# A minibinder at the surface of a DUF1905 protein

The target is a DUF1905 domain-containing protein from Alphaproteobacteria, possibly one domain of it: MAEGFTFTARILRKEAFLPRYVVVKPEFVLGRTGSFAALVSLNGSAPFARTVHPWGKGSEAFFFNLTEPQCRKAGVDTGSVCEVRVEPLDR

The starting design is a 72-residue helical minibinder: MEFSPEEERAIERAAEVLERIAGIDEERGRRLLERRRDDDEFYDILYLAEGVDEGSEEFRREFKRFVVRILQ

The target's site combines strand residues, including Tyr21, Arg50, His53, Phe63 and Asn65, with surrounding loops. The binder's helix 3 lies across the strands, helix 1 meets the loop carrying target Phe17, and helix 4 reaches target Thr33, Gly34 and Pro54. All structures and binding effects here are computed rather than measured. Each mutant is made from, and compared with, the best design so far, called the parent sequence.

## Helix 3 and its surroundings

Is predicted binding lower or higher after L48F+G55A? Much lower, with no reliable bound arrangement. Binder Leu48 normally rests against target His53 and Phe63, while binder Gly55 lies in a loop without lasting target contact. Phenylalanine may crowd the interface, or alanine may strain the loop; the pair cannot tell us which.

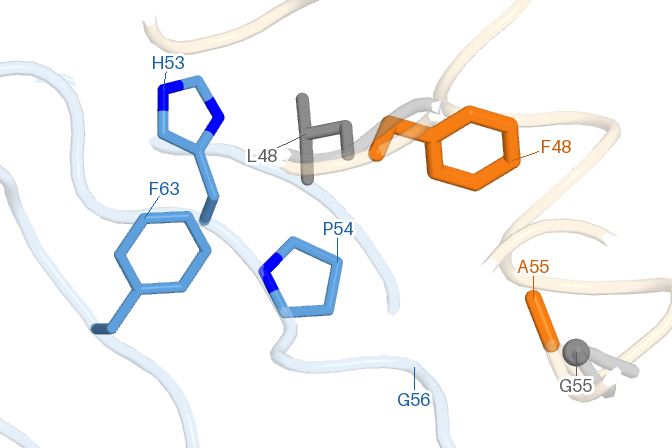
L48F+G55A is overlaid on the parent's pose near target His53, Pro54 and Phe63, with old side chains gray, new ones orange and target residues blue. Each close-up shows one of several predicted models, with close polar atoms joined by dashes; only those that persist from model to model count as bonds in the text.

Is the D40T+G51A mutant predicted to bind worse? No, better. Binder Asp40 forms a salt bridge with target Arg50, whereas Thr40 hydrogen-bonds to it and packs against both Arg50 and Thr67. Binder Gly51 only grazes target Lys57, but Ala51 nestles against Gly56 and Lys57. Added packing and alanine's preference for helices could both help, though neither substitution is tested alone. Both join the parent sequence.

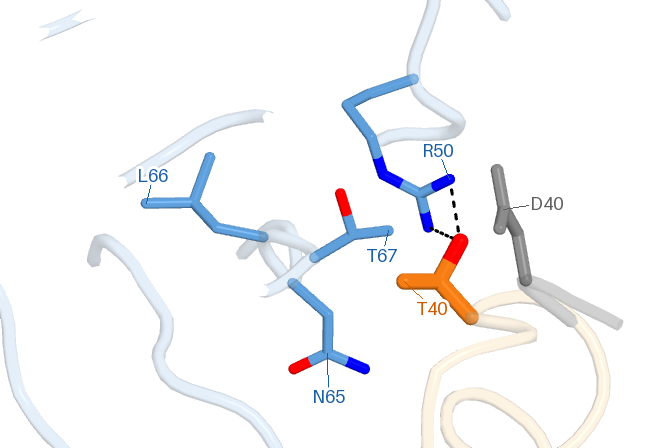
D40T is shown beside target Arg50, Asn65 and Thr67.

Does E6V+D44E strengthen the binder's modelled hold? No, it weakens sharply, and the pose becomes uncertain. In the parent sequence, binder Glu6 on helix 1 sits near the like-charged target Glu15. Binder Asp44 makes a salt bridge with target Arg50 and hydrogen bonds with His53 and Asn65. Glutamate keeps the charge but may reach too far for this network, although Val6 could also be responsible.

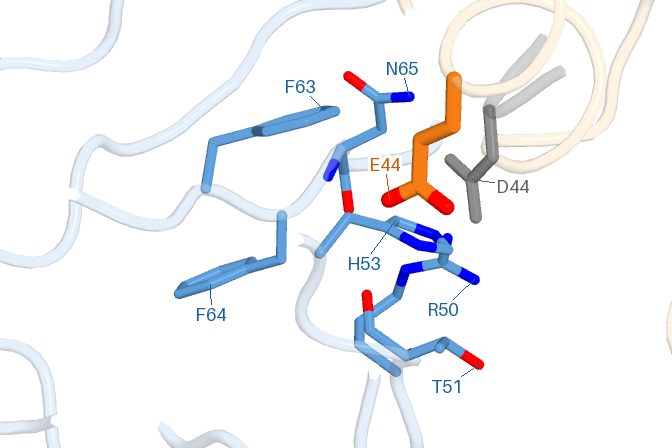
D44E is overlaid on the parent's pose among target Arg50, His53 and Asn65.

Does D44S+F66Y favour or disfavour predicted binding? It strongly disfavours it, leaving no dependable complex. Serine at binder position 44 is too short to copy aspartate's bonds easily and has no charge for target Arg50. On helix 4, tyrosine adds a hydroxyl to binder Phe66, which lies against target His53. Either change could disturb the region around that histidine.

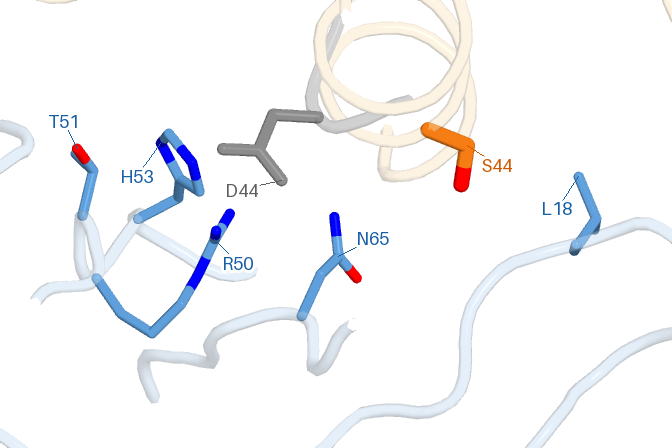
D44S is shown with target Arg50, His53 and Asn65.

Would R37L+E41F be a stronger or a weaker candidate? Far weaker, the prediction suggests, with no settled placement. Neither binder Arg37, in a loop, nor Glu41, on helix 3, touches the target consistently, so the contacts do not explain this. Replacing two charged residues with hydrophobic ones might unsettle the binder itself.

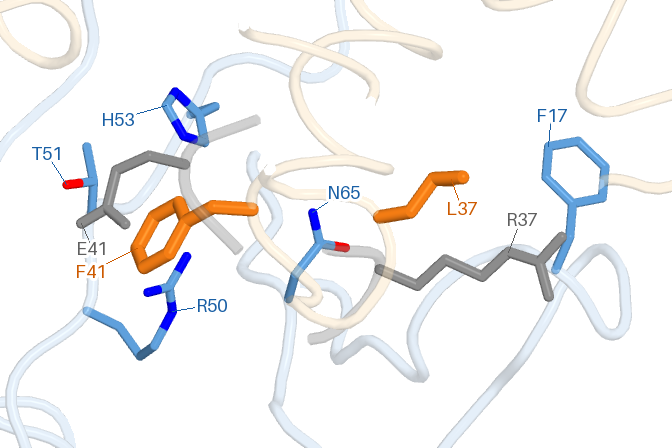
R37L+E41F is overlaid on the parent's pose near target Phe17, Arg50 and His53.

## Helix 1 and the central strands

Does E7Q weaken or strengthen the computed grip? It weakens it. Binder Gln7 leans on target Phe17 just as Glu7 does, while binder Ala10 loses its contact with that ring. Exchanging an acid for an amide brings no new contact, but the reason for the decline is unclear.

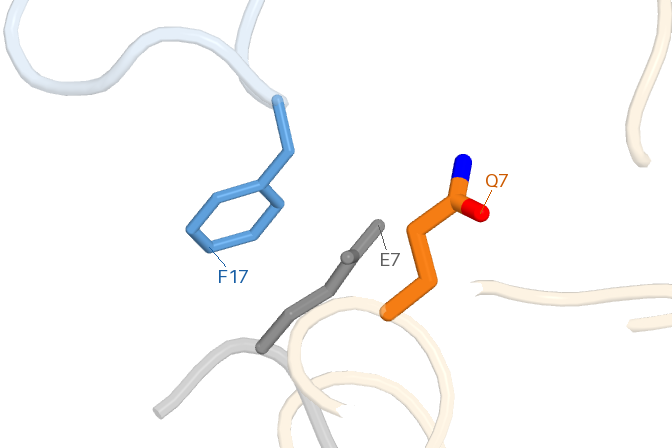
E7Q is shown next to target Phe17.

Is predicted binding lower or higher after E6L+L48T? Far lower, and no convincing pose emerges. Leucine removes the charge of binder Glu6 near target Glu15. Threonine, shorter and more polar than binder Leu48, probably covers target His53 and Phe63 less well. Both mutants that replace Leu48 fare badly, but each carries a second substitution.

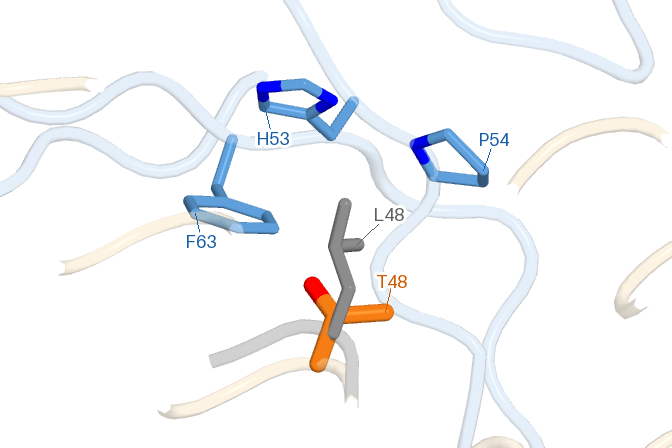
L48T is overlaid on the parent's pose by target His53, Pro54 and Phe63.

Is the D44H mutant expected to bind worse? Yes, much worse, with its position on the target unresolved. This single substitution isolates binder Asp44. Histidine is bulkier and lacks the negative charge, so it probably cannot pair with target Arg50 while also bonding to His53 and Asn65. The same network may be at stake in the earlier mutants at this position.

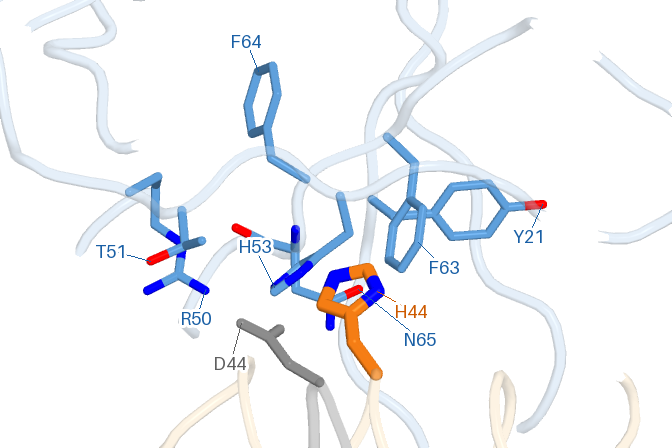
D44H is overlaid on the parent's pose amid target Arg50, His53 and Asn65.

Does E6D+D44Y tighten the predicted hold? No, it loosens greatly, and the model finds no trustworthy pose. Aspartate at binder position 6 keeps the negative charge near target Glu15. Tyrosine puts a large neutral ring where binder Asp44 links target Arg50, His53 and Asn65. Given the histidine result, position 44 is the likelier cause.

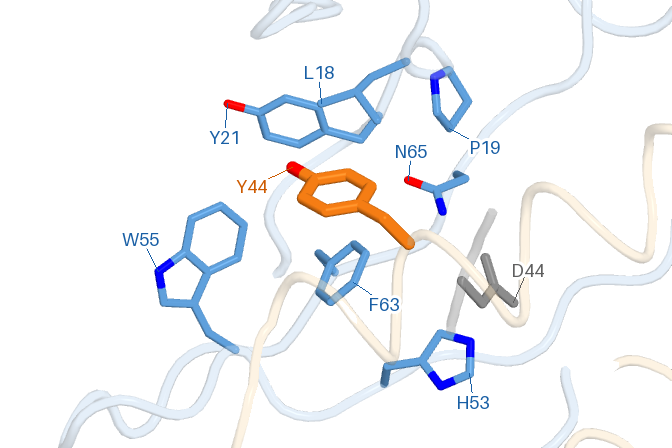
D44Y is shown with target Tyr21, His53, Phe63 and Asn65.

## The flanking loops

Does L46E+F59N favour or disfavour modelled binding? It disfavours it heavily, and the docking becomes unreliable. Binder Leu46 on helix 3 just brushes target Leu18, while binder Phe59 on helix 4 covers target Pro54 and Gly56. Both replacements trade hydrophobic surface for polar groups, which could cost packing at the interface or within the binder.

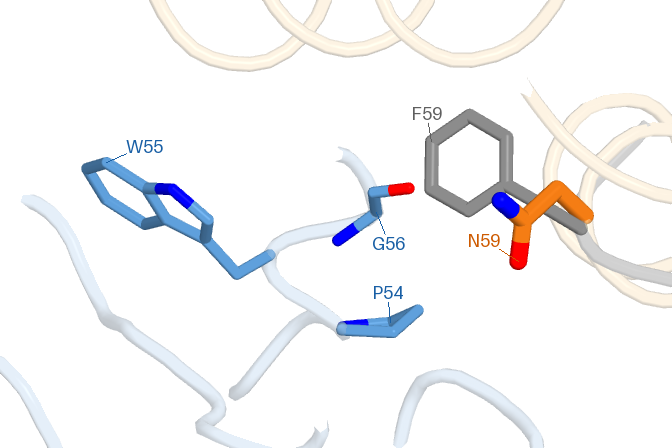
F59N is overlaid on the parent's pose beside target Pro54, Trp55 and Gly56.

Would E7Y make a stronger or a weaker candidate? A much weaker one in the prediction, without a clear binding pose. Binder Glu7 lies against target Phe17, which might seem to invite another aromatic ring. Tyrosine's rigid bulk may fit here less readily than a flexible, unbranched side chain.

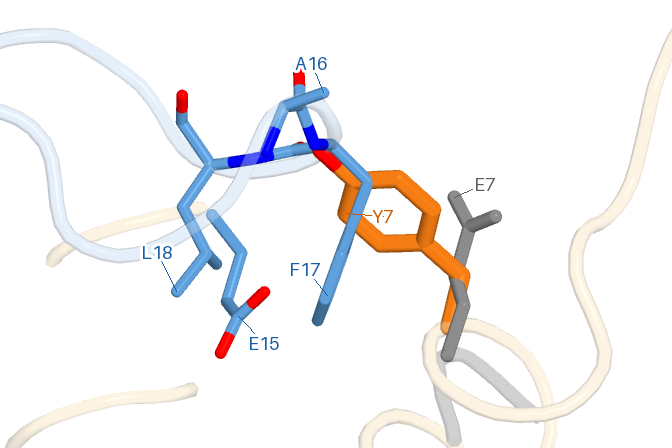
E7Y is overlaid on the parent's pose near target Glu15, Phe17 and Leu18.

Does A10M weaken or strengthen the predicted grip? It weakens it. On helix 1, binder Ala10 touches target Phe17, and Met10 reaches Leu18 as well. Meanwhile, binder Tyr47 loses its contact with target Asn65. The longer side chain may gain at the edge while nudging the centre out of place.

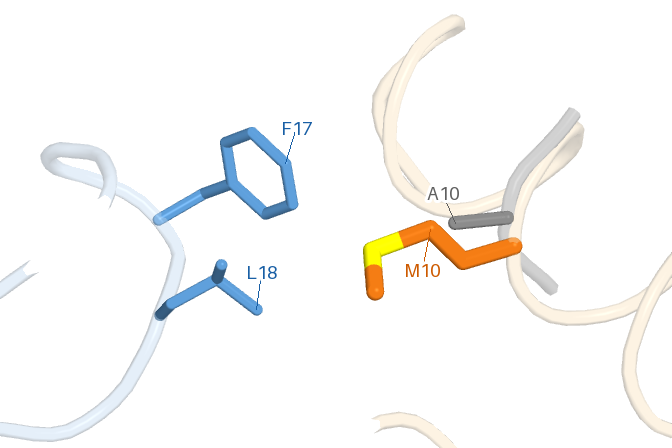
A10M is shown against target Phe17 and Leu18.

Is computed binding lower or higher after A51D+F66T? Much lower, with no well-defined complex. Binder Ala51 fits against target Gly56 and Lys57; aspartate might attract the lysine, but would bring a charge into a close-packed spot. Threonine removes the ring that binder Phe66 sets against target His53. Their separate effects remain unknown.

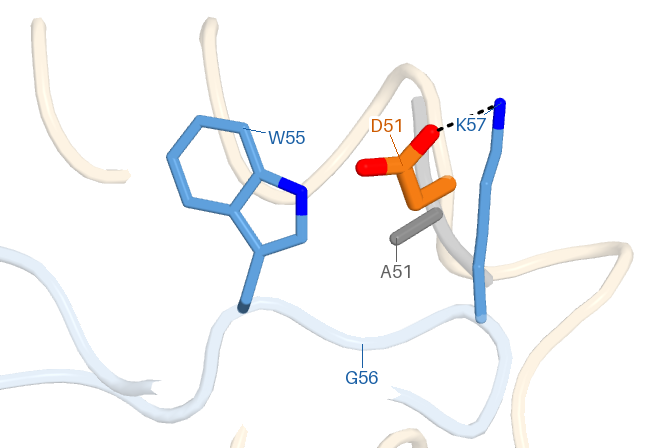
A51D is shown by target Trp55, Gly56 and Lys57.

## The aromatic patch and the interface rim

Is the Y47F mutant predicted to bind worse? No, better. Binder Tyr47 on helix 3 sits among target Lys14, Leu18, Pro19, Tyr21, Phe63 and Asn65, and hydrogen-bonds to the Pro19 backbone. Phe47 gives up that bond but keeps all those neighbours. In this largely nonpolar pocket, burying the hydroxyl may cost more than its bond repays. Y47F enters the parent sequence.

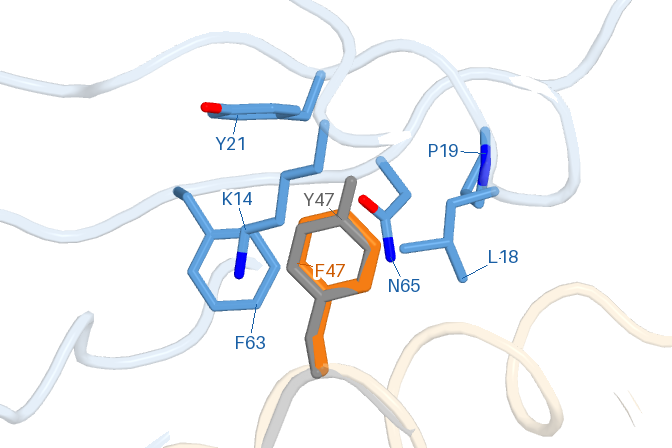
Y47F is shown among target Lys14, Leu18, Pro19, Tyr21, Phe63 and Asn65.

Does E6Y+G55W strengthen the modelled hold? No, it becomes far weaker, and the binder adopts a different pose. In the current parent sequence, binder Glu6 rests on target Phe17; Tyr6 instead only skims target Thr51 and His53. Binder Trp55, like the glycine it replaces, finds no lasting partner on the target. Either large ring could drive the rearrangement.

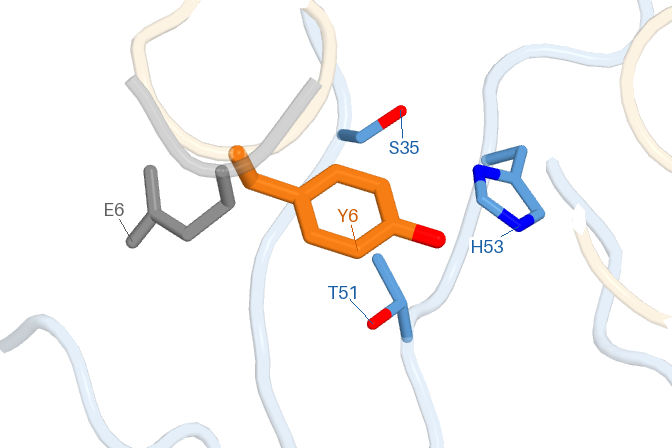
E6Y is shown near target Ser35, Thr51 and His53, with the old binder laid onto the new pose.

Does E7M+E58L favour or disfavour predicted binding? It favours it. Binder Met7 keeps the contact with target Phe17, and binder Leu58 on helix 4 keeps the one with target Thr33. Nonpolar side chains may suit these surfaces better than glutamates, though the credit cannot be divided. Binder Ala10 again parts from Phe17, so that loss need not mean a poorer design. Both substitutions are retained.

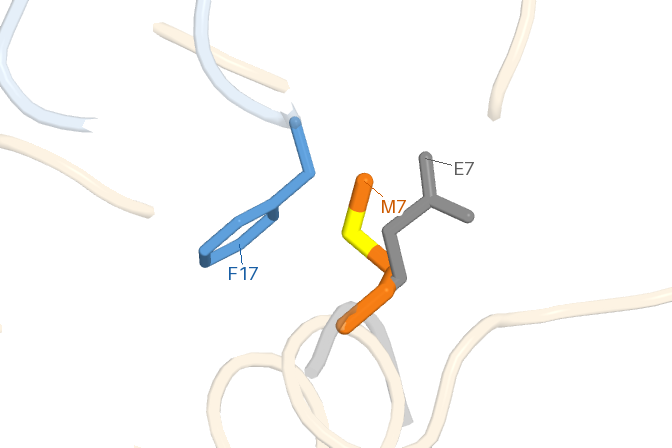
E7M is shown alongside target Phe17.

## The complete interface

The best design carries E7M+D40T+Y47F+G51A+E58L. It is predicted to bind far better than the starting design, and its interface is modelled with confidence.

Its sequence is: MEFSPEMERAIERAAEVLERIAGIDEERGRRLLERRRDDTEFYDILFLAEAVDEGSELFRREFKRFVVRILQ

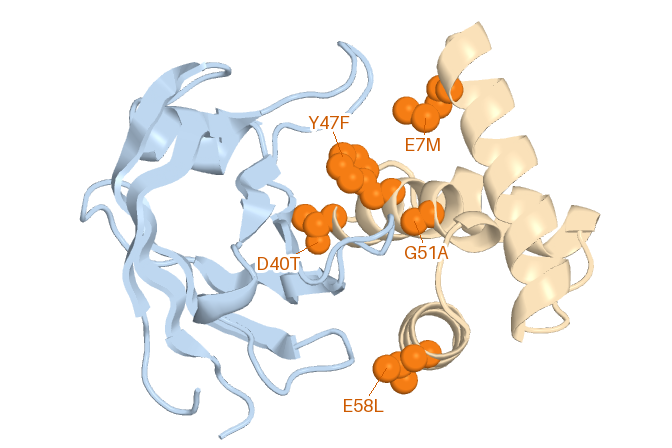
The whole final complex shows the target in pale blue and the binder in pale orange, with side chains that differ from the start as orange spheres.

The predictions favour a short acid at binder position 44, linking target Arg50, His53 and Asn65, and a ring without a hydroxyl at position 47, in the pocket around target Pro19, Tyr21 and Phe63. Binder Tyr43, Leu48, Phe59 and Phe66 supply the surrounding hydrophobic packing, although none is tested alone. Two pairs are also favoured: small Thr40 and Ala51 against target Arg50 and the Gly56–Lys57 loop, and nonpolar Met7 and Leu58 against target Phe17 and Thr33.

The predictions argue against replacing binder Asp44, putting glutamine or tyrosine at position 7, or enlarging Ala10 to methionine. More tentatively, since the evidence comes from paired substitutions, they discourage swapping the hydrophobic packing residues for polar ones or replacing binder Glu6 or the loop residue Gly55.